Q: What surface does the binder cover on this target, an acyl carrier protein from Bacillales?

A: A mostly helical face, where a hydrophobic patch is bordered by acidic side chains. All structures and changes in binding here are predictions, with nothing measured.

Q: The target sequence is: MAYKIFKEGDWMNIEDIESKLREIMSKTVELEVSIYNVEKEKNLFSIGMDSMDCIKVIVAIENEFQIEFDDGDIVEHFESLQSISKYVVTKKNI

The starting binder, a 90-residue minibinder, is: QKKEEEEKINARLIRLVVIIALREISMRKKILKDNGMLSPKKEEEFDEEEKEALNDIIEEFGIDPEDQEDFYKNMKEAKKIIEEAFEKKQ

Predicted complex (target, then binder):
């Protein structure tokens, strides 16, 4: 059950953020599998995302959502579409 | 204006490159430690690899000698944060 917490134009739910993340990654990195077919819990490093890809994606996420990953947060949260989406929600909504 | 924005982008990029490199090294070190294979000699090899990675970054981004002391200080802090994050995952 998705809990909607948005005013028009300012808020995004986690599903919208996940969809945007897939769009960002499809434009930023080339993976052997389509990011649109990757399960949200799947570890992105297990499907071929390397260090340079990770850097490009982080920069793109920061620019798109106007956030900044703290150093420890990269270690703890940059693993899957789901973990990144939850992190972005936390940074944007509160 | 453009110069100031470009400097912020470069500084952020440098930090990300360092964080990702240190995370990769720390992950490999943790794997060996968890399997009982982290000897003092292997630890020294990881320390040397870290130094080489940081020197490569300094060279690639052209970090001036007057900024290098602050660079190493910030990277030591970042390394501590990364290692603490891996310890909490146990």
């Amino acid at each position: 059950m998705a809990y909607k917490i948005f005013k028009e134009g300012d808020w995004m739910n986690i599903e919208d953020i996940e969809s945007k993340l897939r769009e960002i990654m499809s434009k930023t990195v080339e993976l052997e599998v389509s990011i649109y077919n990757v399960e949200k819990e799947k570890n992105l490093f297990s499907i071929g995302m390397d260090s340079m890809d990770c850097i490009k994606v982080i920069v793109a996420i920061e620019n798109e959502f106007q956030i900044e990953f703290d150093d420890g947060d990269i270690v703890e949260h940059f693993e899957s579409l789901q973990s990144i989406s939850k992190y972005v929600v936390t940074k944007k909504n509160i | 204006q453009k110069k100031e924005e470009e400097e912020k982008i470069n500084a952020r990029l440098i930090r990300l490159v360092v964080i990702i490199a240190l995370r990769e090294i720390s992950m490999r070190k943790k794997i060996l430690k968890d399997n009982g294979m982290l000897s003092p000699k292997k630890e020294e090899e990881f320390d040397e690899e870290e130094k080489e990675a940081l020197n490569d970054i300094i060279e690639e981004f052209g970090i001036d000698p007057e900024d290098q002391e602050d660079f190493y200080k910030n990277m030591k802090e970042a390394k501590k944060i990364i290692e603490e994050a891996f310890e909490k995952k146990q």

How do they meet?

A: The binder's first helix lays L16, V17, I19 and I20 across the patch around target I55, I58 and I74. Its R12 and R15 pair with target acids, and its R23 rests on target F45 and V75. The third helix also covers target V75. Each step makes swaps in the incumbent, the best binder so far.

Q: Does R12->H/I19->K make it a weaker binder?

A: Yes, it is predicted to be much weaker, with no reliable pose. Binder R12 forms salt bridges with target E62 and E68 and a hydrogen bond to the F69 backbone, which a shorter, mostly neutral histidine would struggle to keep. The lysine puts a charge where I19 packs on target D71 and I74. Either swap could be responsible.

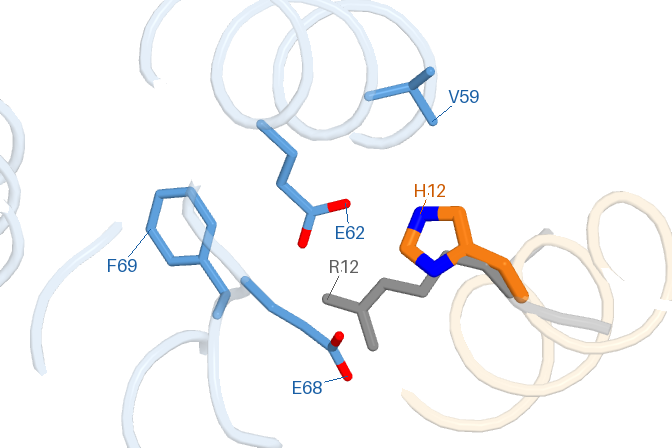
R12->H laid onto the incumbent's pose near target E62, E68 and F69, with the old side chain gray, the new one orange and target residues blue. Dashes in these pictures mark polar contacts in a single prediction; the description keeps to bonds found in a majority of the models.

Q: Which direction does binding move with R15->Y/I19->K?

A: Sharply downward in the prediction, and the binder's placement is uncertain. Tyrosine cannot replace the salt bridge from binder R15 to target D71. I19->K is common to both steps so far, which casts suspicion on a charge beside target I74 without isolating it.

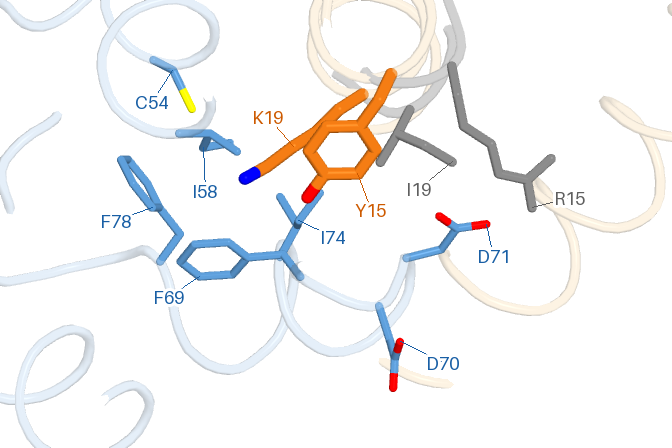
R15->Y/I19->K laid onto the incumbent's pose near target D71 and I74.

Q: If R12->F/I20->M were the only difference from the incumbent, would binding remain the same?

A: No, it is expected to fall steeply, and no dependable complex emerges. Phenylalanine offers no charge to target E62 and E68. Methionine keeps position 20 hydrophobic, where isoleucine touches target S51 and I55, so the lost arginine seems the likelier cause.

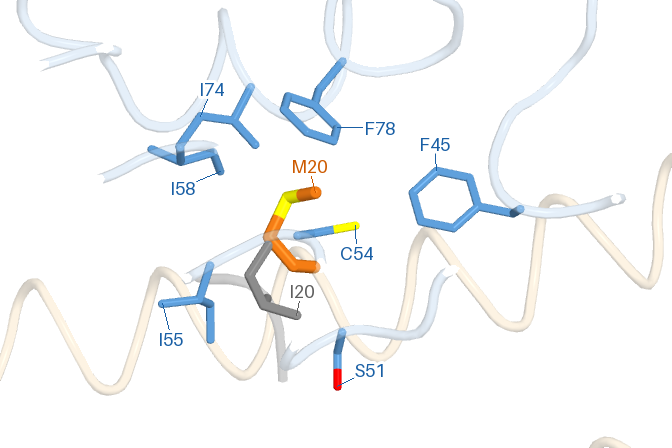
I20->M amid target F45, S51, I55 and I58.

Q: Is R12->Q/L16->M/K89->L bad news for binding?

A: Yes, very bad news in the model, which cannot settle on a pose. The swaps remove the charges that pair with target E62, E68 and E79, and alter the leucine lying on target I55 and I58. Glutamine can donate hydrogen bonds, but it cannot form a salt bridge.

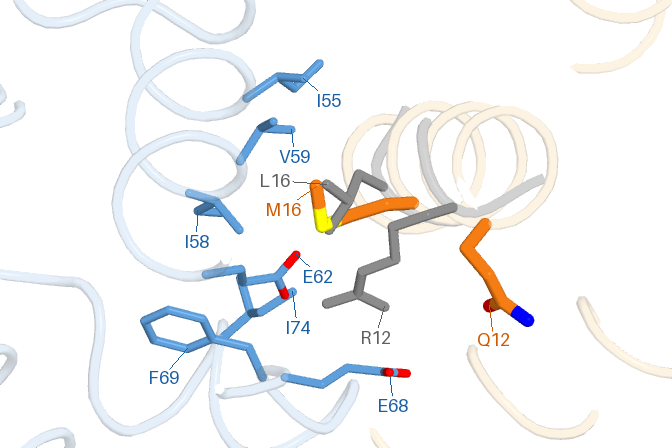
L16->M and R12->Q laid onto the incumbent's pose near target I55, I58, E62 and E68.

Q: Does the I19->W/R23->Q variant lose affinity?

A: Yes, a great deal of predicted affinity, along with any trustworthy pose. Tryptophan may be too bulky for the spot I19 occupies against target D71 and I74. Glutamine shortens the side chain that reaches target F45 and V75.

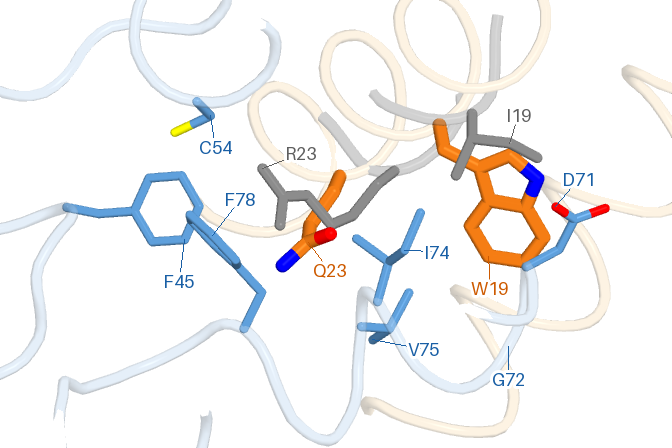
R23->Q and I19->W near target F45, D71, I74 and V75.

Q: Does I20->L/A85->F enhance binding?

A: Yes, it enhances predicted binding and becomes the incumbent. The pose shifts, and binder position 20 trades target S51 and I55 for F45, I74 and F78. Leucine branches farther from the backbone than isoleucine, which may suit this hydrophobic cluster. Binder F85 keeps the alanine's contact with target V75 and extends to E76, while binder I82, F86 and K89 lose their hold on V75. The two swaps share the credit.

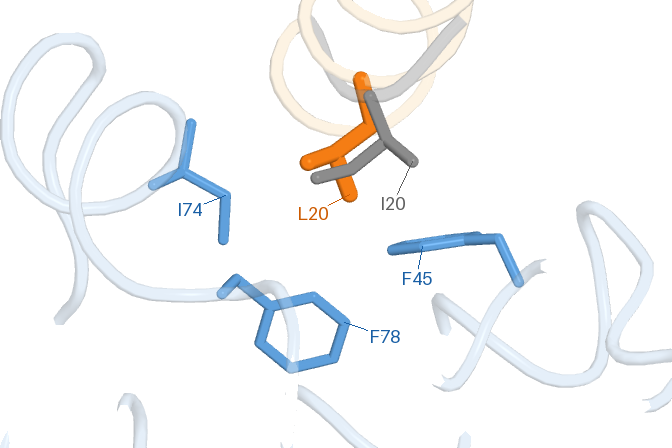
I20->L near target F45, I74 and F78, with the old binder laid onto the new pose.

Q: Is the binder weaker with K8->H/L16->Y/E60->L?

A: Yes, far weaker by prediction, with no convincing docked arrangement. Binder K8 has no steady contact and E60 only grazes target M52, whereas L16 sits on target I58 and I74. Crowding by the larger, more polar tyrosine is a plausible cause.

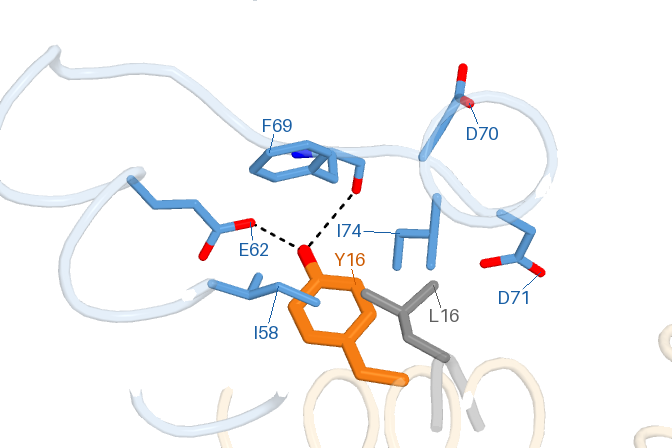
L16->Y near target I58 and I74.

Q: Which way does binding go with V17->A/M27->Y?

A: Upward in the model, and both swaps carry forward. Binder M27 only brushes target E79, but tyrosine packs against it and adds a hydrogen bond. The smaller A17 keeps target I55 and gives up S51. Nearby, binder E24 gains contacts with target N43 and F45. The tyrosine is the more obvious explanation, though the alanine may contribute.

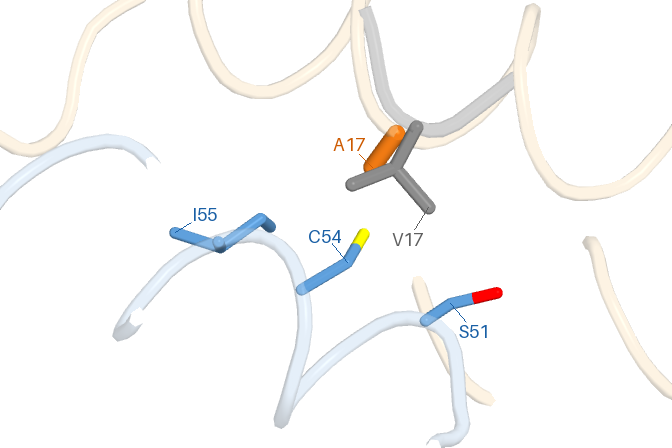
V17->A near target S51, C54 and I55.

Q: Would binding stay the same with L13->F/E24->Y?

A: No, computed binding drops a long way. Binder F13 touches target V59 as the leucine does, and Y24 stays on target F45 but loses the hydrogen bond to N43. Binder L20 leaves target F45 for S51, I55 and I58, and I19 loses target I74. The two rings may disturb how the helix sits, but the contacts do not clearly explain so large a fall.

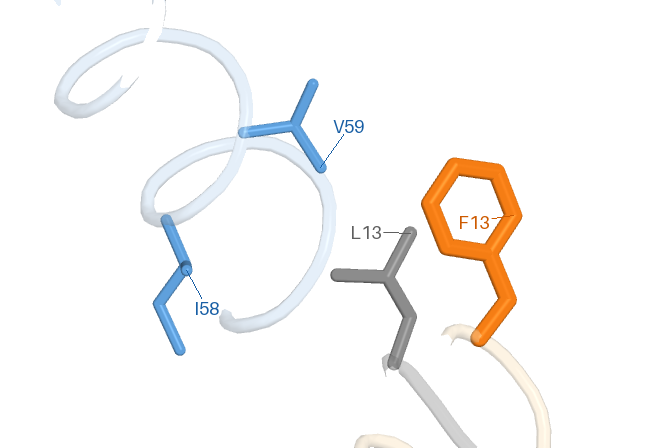
L13->F near target I58 and V59.

Q: Is R23->A/E60->L bad news?

A: Yes, predicted binding declines and the pose shifts. In the incumbent, binder R23 hydrogen-bonds to the backbone of target V75 and F78 and packs against V75 and E79. Alanine touches only target F45. Binder L60 now packs on target M52, which apparently does not offset the losses.

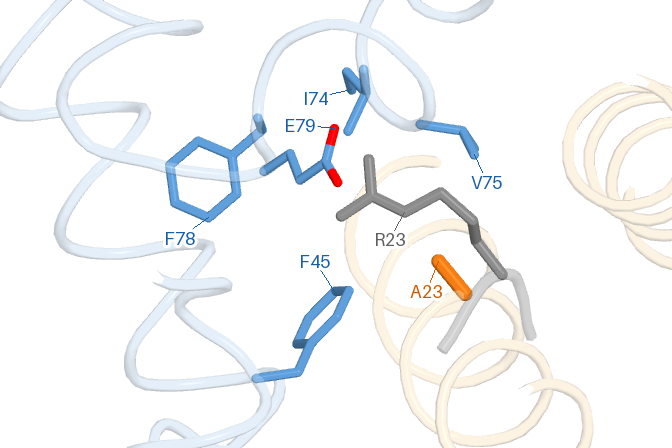
R23->A near target F45, V75, F78 and E79.

Q: Does L13->V/E60->T cost affinity?

A: Yes, the modelled loss is large. The shorter V13 no longer reaches target V59 and only skims I55, while T60 makes no lasting contact. Binder L20 also loses target F45. Both new residues are beta-branched and less suited to helices, which may add to the cost.

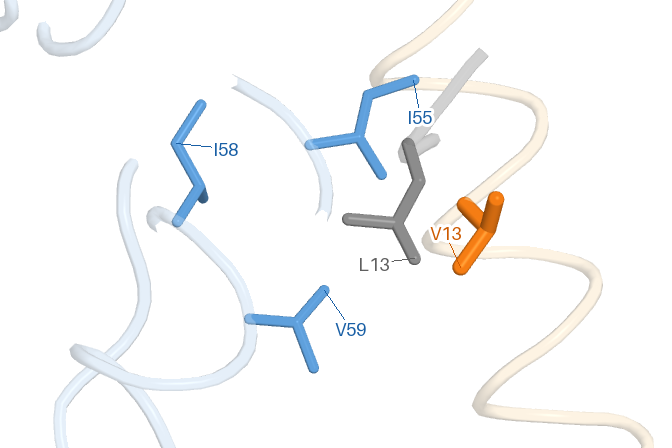
L13->V near target I55, I58 and V59.

Q: Does R12->E/R15->L improve binding?

A: No, it greatly reduces predicted binding and leaves the pose unresolved. Glutamate would face target E62 and E68 with a like charge, and leucine cannot form a salt bridge with target D71. Repulsion and lost pairing along this acidic edge are the likely reasons.

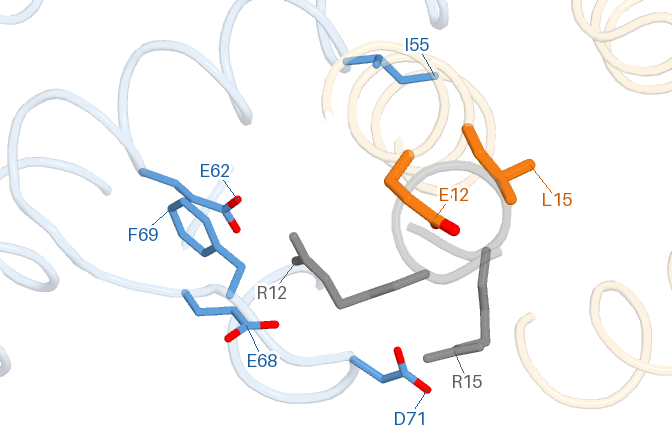
R12->E/R15->L laid onto the incumbent's pose near target E62, E68 and D71.

Q: Does R23->M/K89->R weaken the binder?

A: No, it is predicted to be stronger and takes over as incumbent. Methionine gives up the arginine's backbone hydrogen bonds but packs on both target F45 and V75. Since alanine reaches only F45, a long nonpolar chain may be what this position needs. Binder R89 forms a salt bridge with target E79, where the lysine has no steady contact by this stage. Binder L20 adds target S51, I55 and I58, but it does so in some losing variants too.

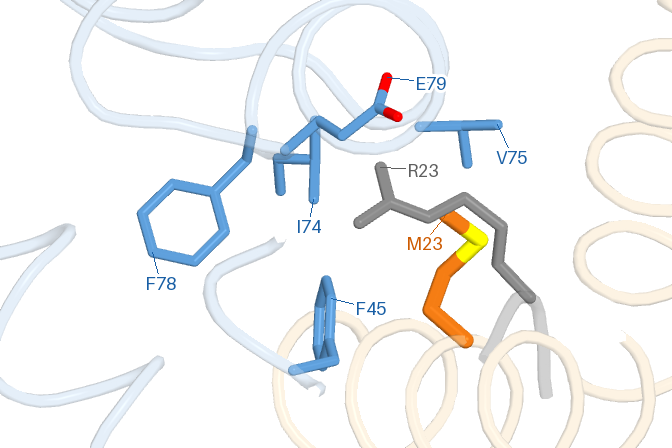
R23->M near target F45, V75 and E79.

Q: Where does binding head with L16->R/L20->P/Y27->K?

A: Far downward in the prediction, with no credible placement. Arginine brings a charge to where L16 meets target I55 and I74. Proline tends to break helices, and it replaces the leucine lying among target F45, C54, I55 and I58. Lysine removes the ring resting on target N43, F45 and E79. Any of these might be enough.

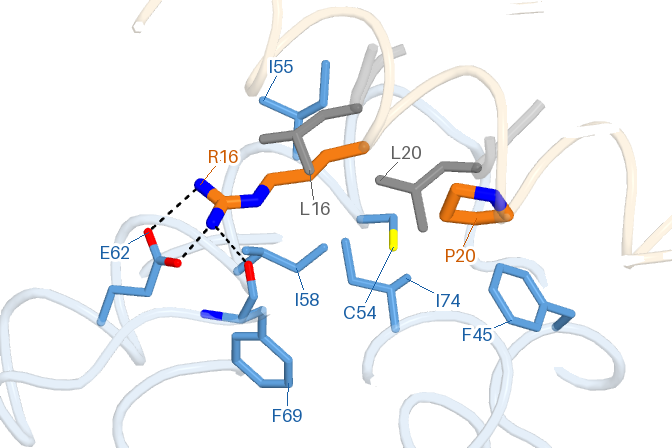
L20->P and L16->R near target F45, I55, I58 and I74.

Q: With Q1->S/E24->G/I81->M as the only difference, is binding unchanged?

A: No, it is expected to increase, and this becomes the incumbent. Binder M81 keeps the isoleucine's contact with target V75 and also reaches D71, while binder F61 gains target M52. G24 hardly touches target F45, where the glutamate packs, but removing an acid near an acidic target may help. Position 1 makes no steady contact either way. The contacts do not single out one swap.

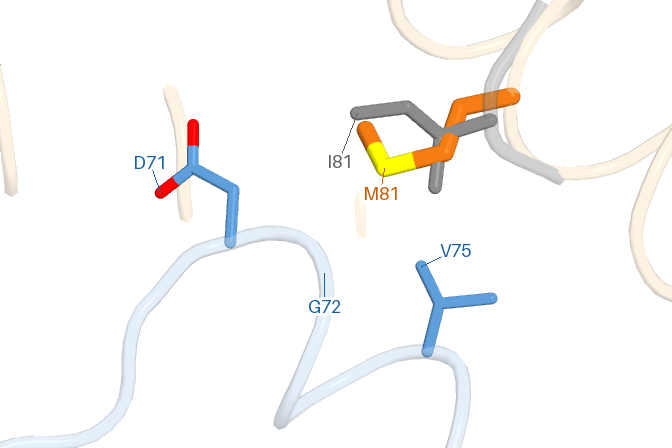
I81->M near target D71, G72 and V75.

Q: Is R28->L/I82->V/F85->E bad news for binding?

A: Yes, the computed drop is large. Binder R28 and I82 have only glancing contacts to lose. E85 still lies against target V75 and E76, but puts a negative charge beside a nonpolar side chain and another acid, which probably hurts. Binder Y27 also loses target E79, and L20 loses target F45.

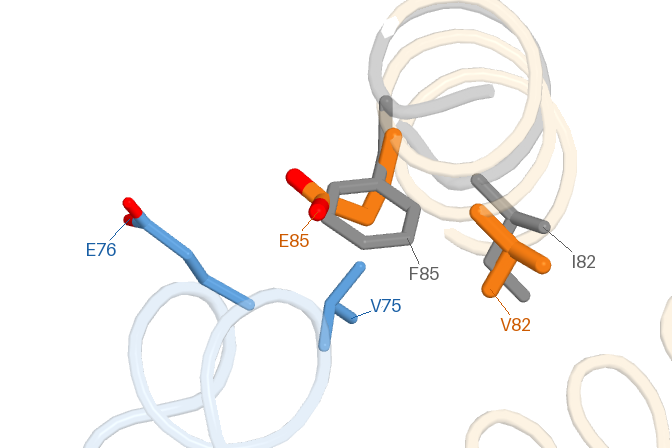
F85->E and I82->V near target V75 and E76.

Q: Which design is best overall?

A: The one carrying Q1->S/V17->A/I20->L/R23->M/E24->G/M27->Y/I81->M/A85->F/K89->R. It is predicted to bind far better than the start, and its modelled interface is confident.

Its sequence is: SKKEEEEKINARLIRLAVILALMGISYRKKILKDNGMLSPKKEEEFDEEEKEALNDIIEEFGIDPEDQEDFYKNMKEAKKMIEEFFEKRQ

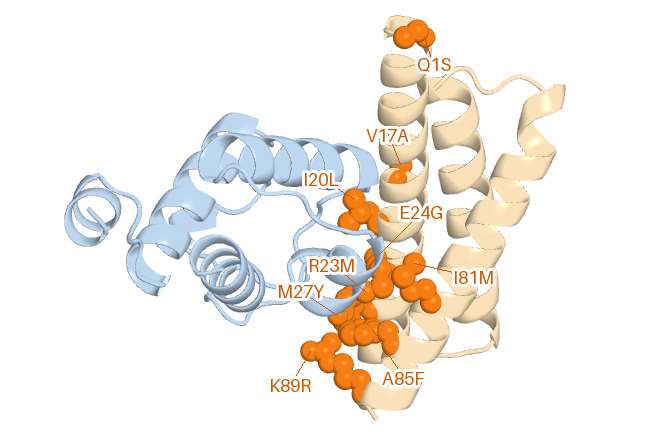
The whole final complex, with the target pale blue, the binder pale orange and side chains that differ from the start as orange spheres.

Q: What does this target want from a binder?

A: The predictions favor a hydrophobic center with positive charges around it, though no swap is tested alone. Binder L20 carries the center, among target F45, I55, I58, I74 and F78, with the aliphatic L16 and I19 alongside. Long nonpolar or aromatic side chains, M23, M81 and F85, cover target V75, and binder Y27 offers a ring to target F45 and a hydrogen bond to E79. At the rim, binder R12, R15, K88 and R89 pair with target E62, D71, E76 and E79, respectively.

The predictions argue against giving up the binder's arginines at 12 and 15, placing charges or large rings at 16 and 19, or putting proline at 20. They also disfavor trimming 23 to alanine, exchanging L13 for phenylalanine or valine, and setting acids at 12 or 85, opposite the target's own.